A loop methionine, flanked by leucines, marks the site addressed here on a DUF3387 domain-containing protein from Dadabacteria bacterium. The binder is a 63-residue helical minibinder. All structures and binding outcomes are computed predictions, and none has been checked by experiment.

Target sequence: MKSEERNYIADIERYFLGLAGKGLMLSARDYGFIRELGERSVSKEMVIKAIAYGFEKKRQRGARDPRGLFNIRQEIEEYLKIQLAEPESRQVEPRSAAFAKSSIIENILKKLDKIIIEEKREDIRGKYEELRRKVRETDSLDSTNVYKEFDSLWRDFVEDVFRGLSVERQKQITAAARNRLPSEAKLYDEDAKGRTLNAFRDEIVCETLGINNVFTMK

Starting binder: SRRRRRKIEEAERMFDRRREPLKELGYQIAENGFNDEDYEEFRTAYRRLRSEFRAELREARRA

Folding the sequences together gives this model.
Amino acid sequence: MKSEERNYIADIERYFLGLAGKGLMLSARDYGFIRELGERSVSKEMVIKAIAYGFEKKRQRGARDPRGLFNIRQEIEEYLKIQLAEPESRQVEPRSAAFAKSSIIENILKKLDKIIIEEKREDIRGKYEELRRKVRETDSLDSTNVYKEFDSLWRDFVEDVFRGLSVERQKQITAAARNRLPSEAKLYDEDAKGRTLNAFRDEIVCETLGINNVFTMK
Amino acid sequence: SRRRRRKIEEAERMFDRRREPLKELGYQIAENGFNDEDYEEFRTAYRRLRSEFRAELREARRA
Repeated sequence: MKSEERNYIADIERYFLGLAGKGLMLSARDYGFIRELGERSVSKEMVIKAIAYGFEKKRQRGARDPRGLFNIRQEIEEYLKIQLAEPESRQVEPRSAAFAKSSIIENILKKLDKIIIEEKREDIRGKYEELRRKVRETDSLDSTNVYKEFDSLWRDFVEDVFRGLSVERQKQITAAARNRLPSEAKLYDEDAKGRTLNAFRDEIVCETLGINNVFTMK
Repeated sequence: SRRRRRKIEEAERMFDRRREPLKELGYQIAENGFNDEDYEEFRTAYRRLRSEFRAELREARRA
């Protein structure tokens, strides 16, 4: 239950910031609004579609892109009213959501192009090129499924970078990850412990090699 | 220039790292609601972090 609440919040946050493209941080009011939507049992998928609708409405007016989620609260509420009145239309991805998805993908591809040009380490550059190809392939996915794929692509990329390091560096990073385990980790089952270790390993790989998550950076 | 771009990227990495504790407070607000104390703590930390990040970007862009 708590992990699903965290996924709800995190996925909505990530979608909004990715669509805004400016590295904005959500405000206290934005998080409060996400809570309100969750209390009303509004699905994550519906919120994502409503956000895309809100950006489209702002752009149709010639307005600046929203600075925060609360700035499009009115547009989000409007979208939700429409969807409640016509439940069968919820299954069809609206044009605004599909367009927002393509815009997010294009922003990520632009970041990857810049990273690839600057990356001097040939083996890492090749892995970025493969990541770029895979990101391009996500345009065929539904708006909500594309974010699940981004998470998978990032984990696979970092894993691939890790496996490309010398055996000695791999051992050093693995040991450092074990040293980051909190005392509570002795209570984890083996699967939870493994996931925690992999998260710390990936963090250390990224810190050591100066790698920023392309799906969350500005 | 490549030097300027690297300095901007360094500033962005520092911002991402420093905002992580604030994101945790934001998640607690979304999960549990907020009171005046939580709101003010978040607002103060957010303003400070944003101001510091903007200053670092200005410095990096002068490079």

In the starting model, binder R19, L22 and Y46 surround that methionine, target M25. The binder's first helix also meets target R6, I9, E13 and Y31, while its second lies along target S27, A28 and Y31. All mutations are in the binder, and the starting design is initially the best design so far.

The first variant is R6Y+E12D+E24K+I29L, all in the first helix. Binder E24 forms a salt bridge with target R6, E12 grazes target K218, I29 grazes target A28 and R35, and binder R6 has no stable partner. The mutations leave the predicted hold on the target looser than at the start. The binder cannot be placed reliably. Lysine facing target R6 may be repelled, but that change is not isolated.

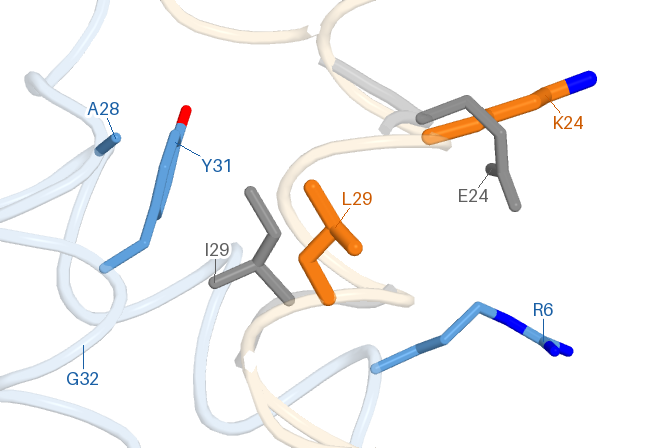
I29L and E24K near target R6, A28, Y31 and G32, with old side chains gray, new ones orange and target residues blue. Dashes in these pictures mark polar contacts in a single prediction; the description keeps to bonds found in a majority of the models.

R19Y+Y27S+G33Q+Y46L replaces binder R19 and Y46 beside target M25, the loop residue G33 near target R35, and Y27, which lies against target R6, I9, A10 and Y31 and hydrogen-bonds to E13. This binder is predicted to underperform the starting design. Its placement is uncertain, though losing the broad tyrosine contact plausibly contributes.

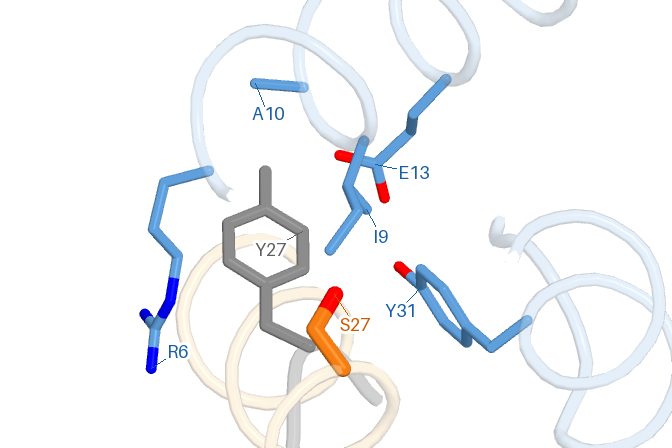
Y27S, overlaid on the earlier pose, with target R6, I9, A10, E13 and Y31.

E31D shortens a first-helix glutamate that pairs with target R6 and shares a backbone hydrogen bond with target R35. Relative to the starting design, it seems to disfavor complex formation in the model. No dependable pose emerges. Since the charge is conserved, the shorter reach may be responsible.

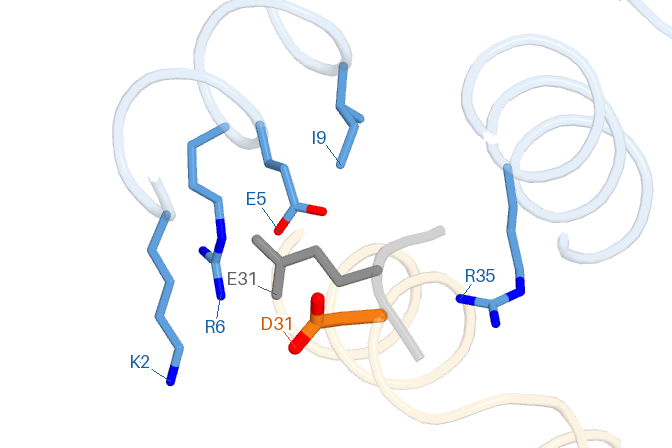
E31D, overlaid on the earlier pose, with target K2, E5, R6, I9 and R35.

Y39F removes the hydroxyl from a second-helix tyrosine resting on target A28. With the starting design as the baseline, it lowers predicted affinity. The complex is too uncertain to inspect, and the original contacts do not explain the loss.

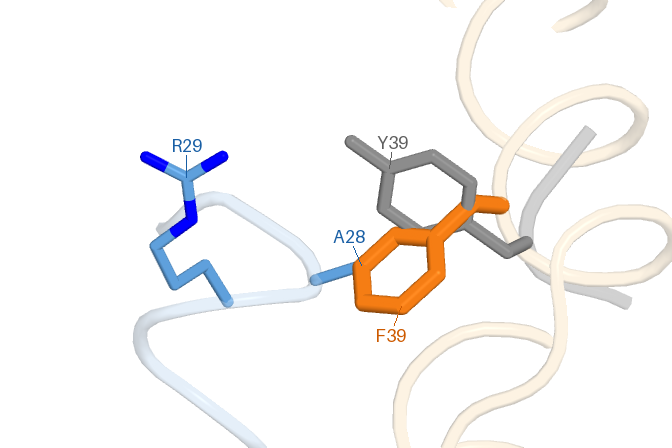
Y39F beside target A28 and R29.

E9Y replaces a first-helix glutamate that only brushes target N212. It leaves the predicted hold far tighter than at the start. The tyrosine lies against target C206, E207 and I211, and the binder shifts: its R5 meets target R121, its E12 meets target N212, and its Y27 releases target A10 and E13. The ring probably covers useful surface while removing a negative charge near target E207. This variant becomes the best design so far.

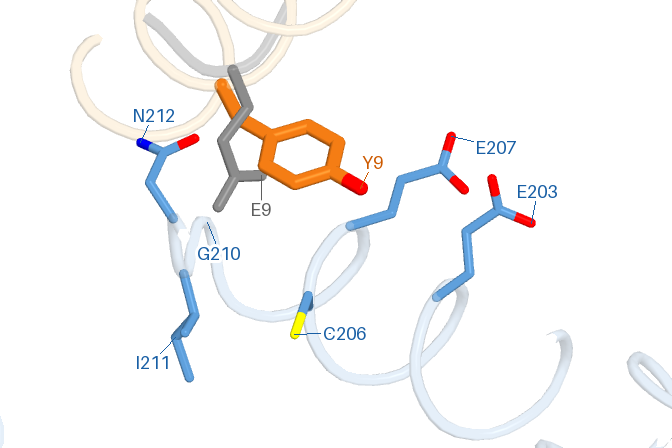
E9Y with target C206, E207, I211 and N212, the old binder overlaid on the new pose.

Y27F alters a ring that now touches target M1, R6, I9 and Y31. The resulting binder is predicted to roughly match the best design so far. Phenylalanine keeps the same partners, and the hydroxyl is presumably dispensable because its bond to target E13 is already gone. Tyrosine is retained.

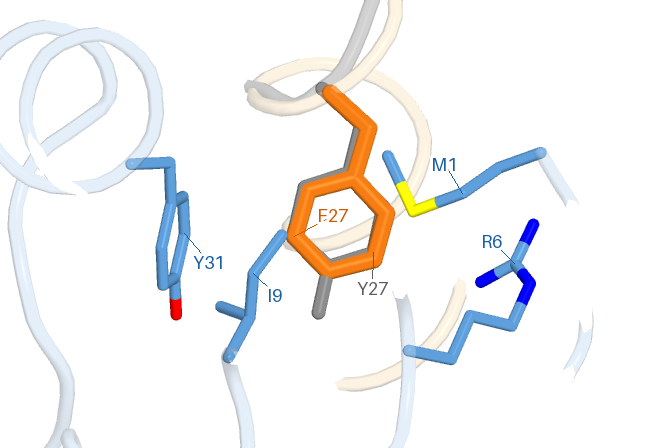
Y27F among target M1, R6, I9 and Y31.

R19E+G26I changes the first helix. Binder R19 hydrogen-bonds to the backbone of target L24, rests on M25 and sits near K218, while binder G26 skims target A28 and Y31. Relative to the best design so far, the pair is predicted to strongly disfavor complex formation. E19 bridges to target K218 and I26 reaches target Y31, but binder positions 19 and 22 both lose target M25. Uncovering the methionine may outweigh these gains, although either mutation could be responsible.

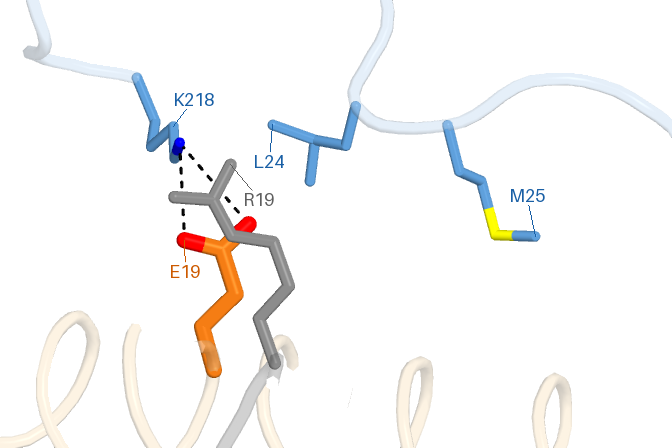
R19E beside target L24, M25 and K218.

F15Y+Y46A changes binder F15, which touches target L24 and K218, and binder Y46, which covers target L24 and M25 and hydrogen-bonds to the L24 backbone. Against the best design so far, it lowers predicted affinity. Y15 makes its own bond to that backbone, but A46 scarcely reaches M25, and binder R19 and K23 also lose it. Reduced cover of the methionine is again a plausible cause.

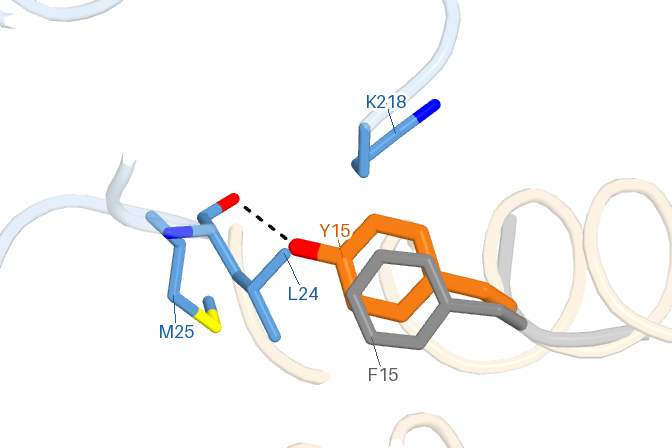
F15Y beside target L24, M25 and K218.

Y9A+E12Y+Y27V+I29V removes the tyrosines on the target's C206 and I9 patches. It also replaces binder E12, which touches target N212 and pairs with K218, and binder I29, on target A28. The predicted hold is far looser than that of the best design so far. A9 makes only glancing contact and V27 meets target R35 instead, while Y12 touches target N212 and M217 and V29 keeps A28. Losing the ring at position 9 probably contributes.

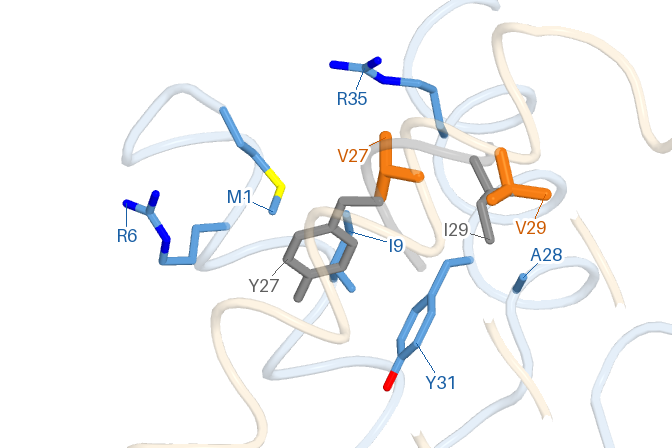
Y27V and I29V with target M1, R6, I9, A28, Y31 and R35.

E24D+F34Y shortens the acid paired with target R6 and adds a hydroxyl to a loop residue at the fringe of target R29. This binder is predicted to outbind the best design so far. D24 keeps the salt bridge and Y34 has no consistent partner, so the contacts do not explain the gain. Both mutations are carried forward with E9Y.

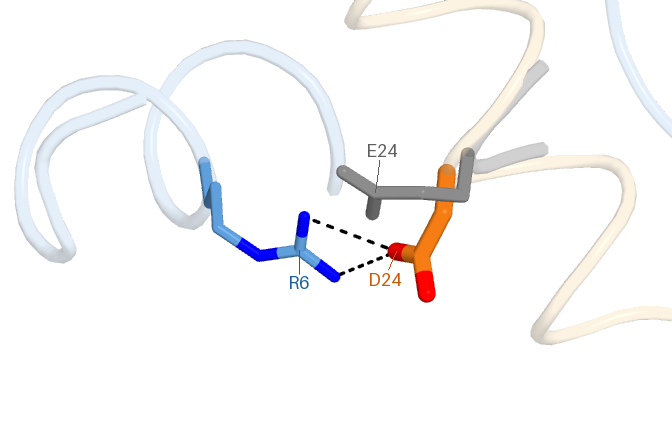
E24D beside target R6.

Y9R+E12W replaces the tyrosine on target C206, E207 and I211, and the glutamate that touches target N212 and M217 and pairs with K218. Relative to the best design so far, it seems to strongly disfavor the modelled complex. No reliable pose is found. Giving up both the ring contact and the salt bridge may unseat this end of the helix.

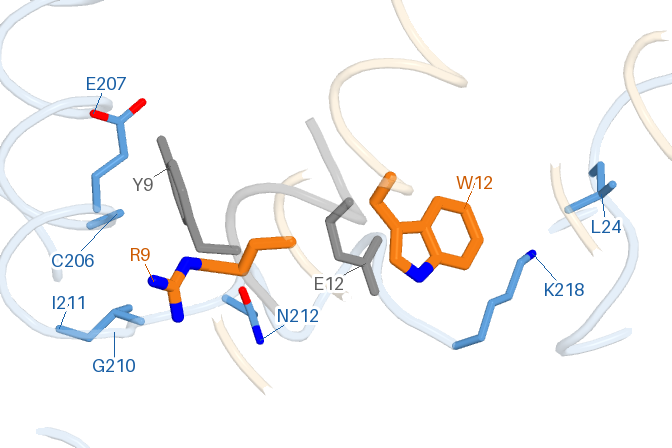
Y9R and E12W with target C206, E207, I211, N212 and K218.

Y9R+E12D+R13A+Y46N alters the same two positions, along with binder R13, hydrogen-bonded to target N212, and binder Y46, over target L24 and M25. With the best design so far as the baseline, it sharply lowers predicted affinity. The placement is again unresolved, perhaps because contacts on both helices are disturbed together.

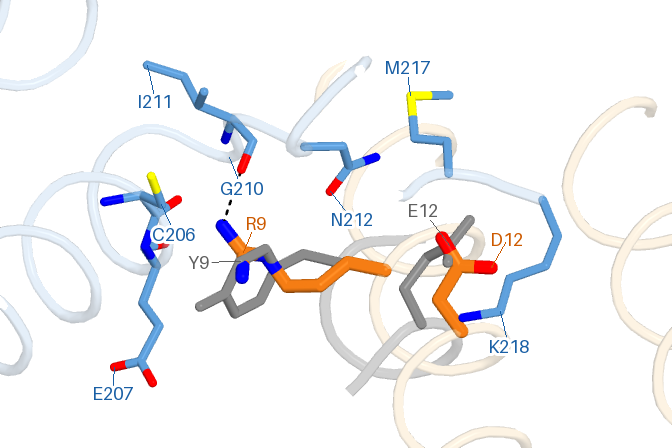
Y9R and E12D with target C206, E207, N212, M217 and K218.

Y9R+Y39S replaces the tyrosine on the target's C206 patch and the one on target A28 and R29. It leaves the predicted hold looser than that of the best design so far. R9 touches target E207 and N212 and hydrogen-bonds to the E207 backbone, but S39 has no lasting contact and binder E12 loses its bridge to target K218. New salt bridges, from binder R4 and R13 to target E118 and E207 respectively, apparently do not compensate.

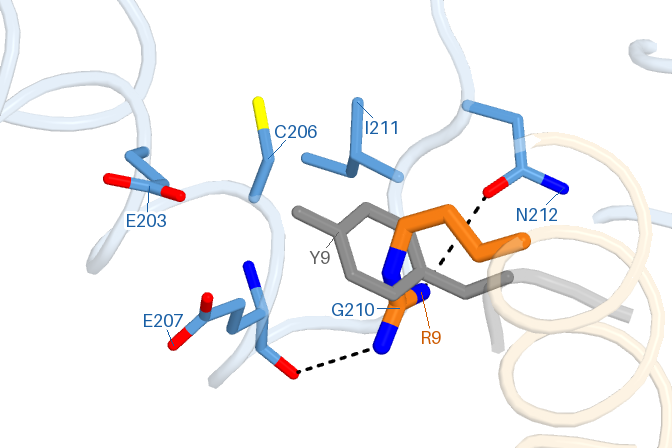
Y9R with target E203, C206, E207, I211 and N212.

Y9K+F15Y+E20R+Y46H changes the ring on target C206, the rings of binder F15 and Y46 on target L24, and a glutamate marginally touching target R6. This binder is predicted to fall far short of the best design so far. The pose shifts, K9 and Y15 only skim the target, R20 finds no regular partner, and H46 keeps target M25 but not L24. Weaker aromatic packing on both patches is a likely reason.

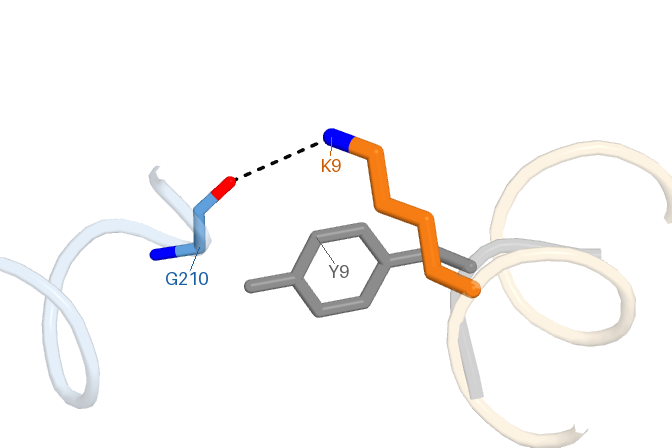
Y9K near target G210, the old binder overlaid on the new pose.

E12W alone replaces the glutamate that meets target N212 and M217 and pairs with K218. Relative to the best design so far, it is predicted to disfavor complex formation. Tryptophan touches the same residues but cannot form the salt bridge, and binder F15 and D16 also lose target K218. The bulky ring may disrupt the arrangement around this lysine.

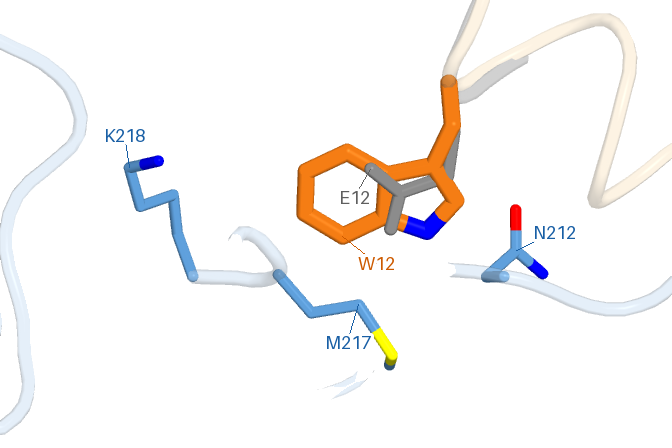
E12W beside target N212, M217 and K218.

Y9R+Y46F changes the tyrosine on target C206, E207 and I211 and the one on target L24 and M25. Against the best design so far, it greatly lowers predicted affinity. R9 reaches target C206, E207 and N212, F46 retains only M25, and binder E12 loses target N212 and its K218 bridge. Arginine seems a poor substitute for the ring despite the nearby acid, though Y46F may share the cost.

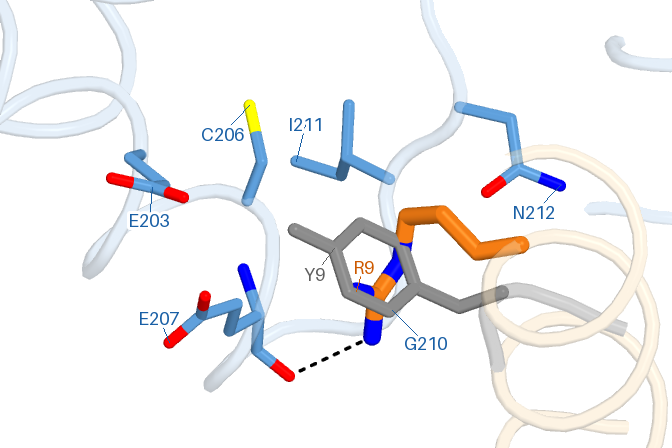
Y9R among target E203, C206, E207, G210, I211 and N212.

K23M+Y27V+Y39L+R50K spans both helices. Binder K23 pairs with target E13 and touches M25, binder Y27 covers target M1, R6, I9 and Y31, binder Y39 meets target A28 and R29, and binder R50 meets target L24. The mutations leave the predicted hold tighter than that of the best design so far. M23 takes over target R6, I9 and Y31, while V27, L39 and K50 keep target M1, R29 and L24, respectively. Binder R19 now pairs with target E13, and binder E12 trades its K218 salt bridge for a bond to that residue's backbone. Methionine plausibly fills the space vacated by Y27, although no mutation is isolated. All four are carried forward.

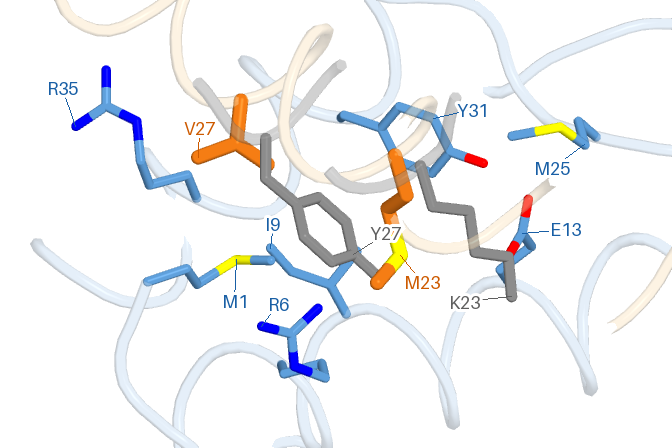
K23M and Y27V with target M1, R6, I9, E13, M25 and Y31.

V27I enlarges the valine resting on target M1. This binder is predicted to perform about as well as the best design so far. Isoleucine also reaches target I9 and Y31, while binder D24 loses M1. The extra contact may add little because binder M23 already covers that patch. Valine is retained.

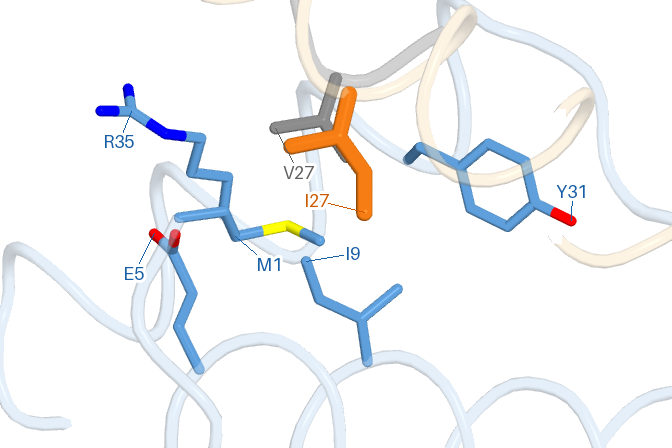
V27I with target M1, E5, I9, Y31 and R35.

The best design overall is E9Y+K23M+E24D+Y27V+F34Y+Y39L+R50K. Its interface is modelled with confidence, and it is predicted to bind far better than the starting design.

Final binder: SRRRRRKIYEAERMFDRRREPLMDLGVQIAENGYNDEDLEEFRTAYRRLKSEFRAELREARRA

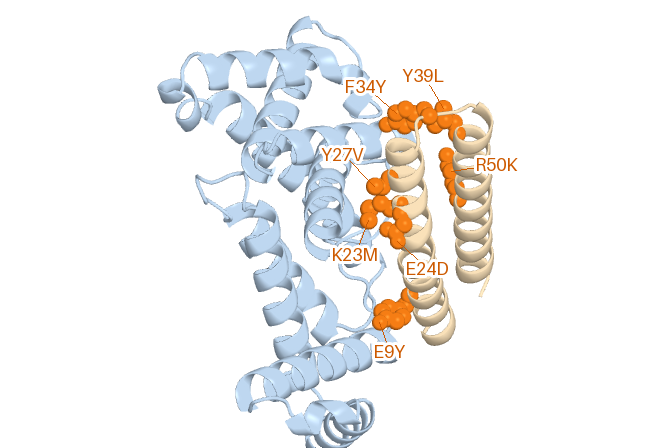
The final complex, with the target pale blue, the binder pale orange and side chains that differ from the start as orange spheres.

The predictions favor a binder that spans the target's C206–E207 patch, its L24–M25 loop and its I9–Y31 surface. The clearest preference is for tyrosine at binder position 9, against target C206 and E207. Every variant with alanine, lysine or arginine there fares worse, though each carries other mutations. At the loop, the favored arrangement has aromatic binder F15 and Y46, supported by R19 and L22, covering the target's leucine and methionine. Nearby, target K218 is suited by acidic binder E12 and D16.

The I9–Y31 surface appears to want nonpolar cover, either from an aromatic ring at binder position 27 or from methionine at 23 with valine or isoleucine at 27. The favored designs also keep an acid at binder position 24, facing target R6. The predictions argue against tryptophan at position 12, against combinations that uncover target L24 or M25, and, at least in the starting design, against E31D and Y39F.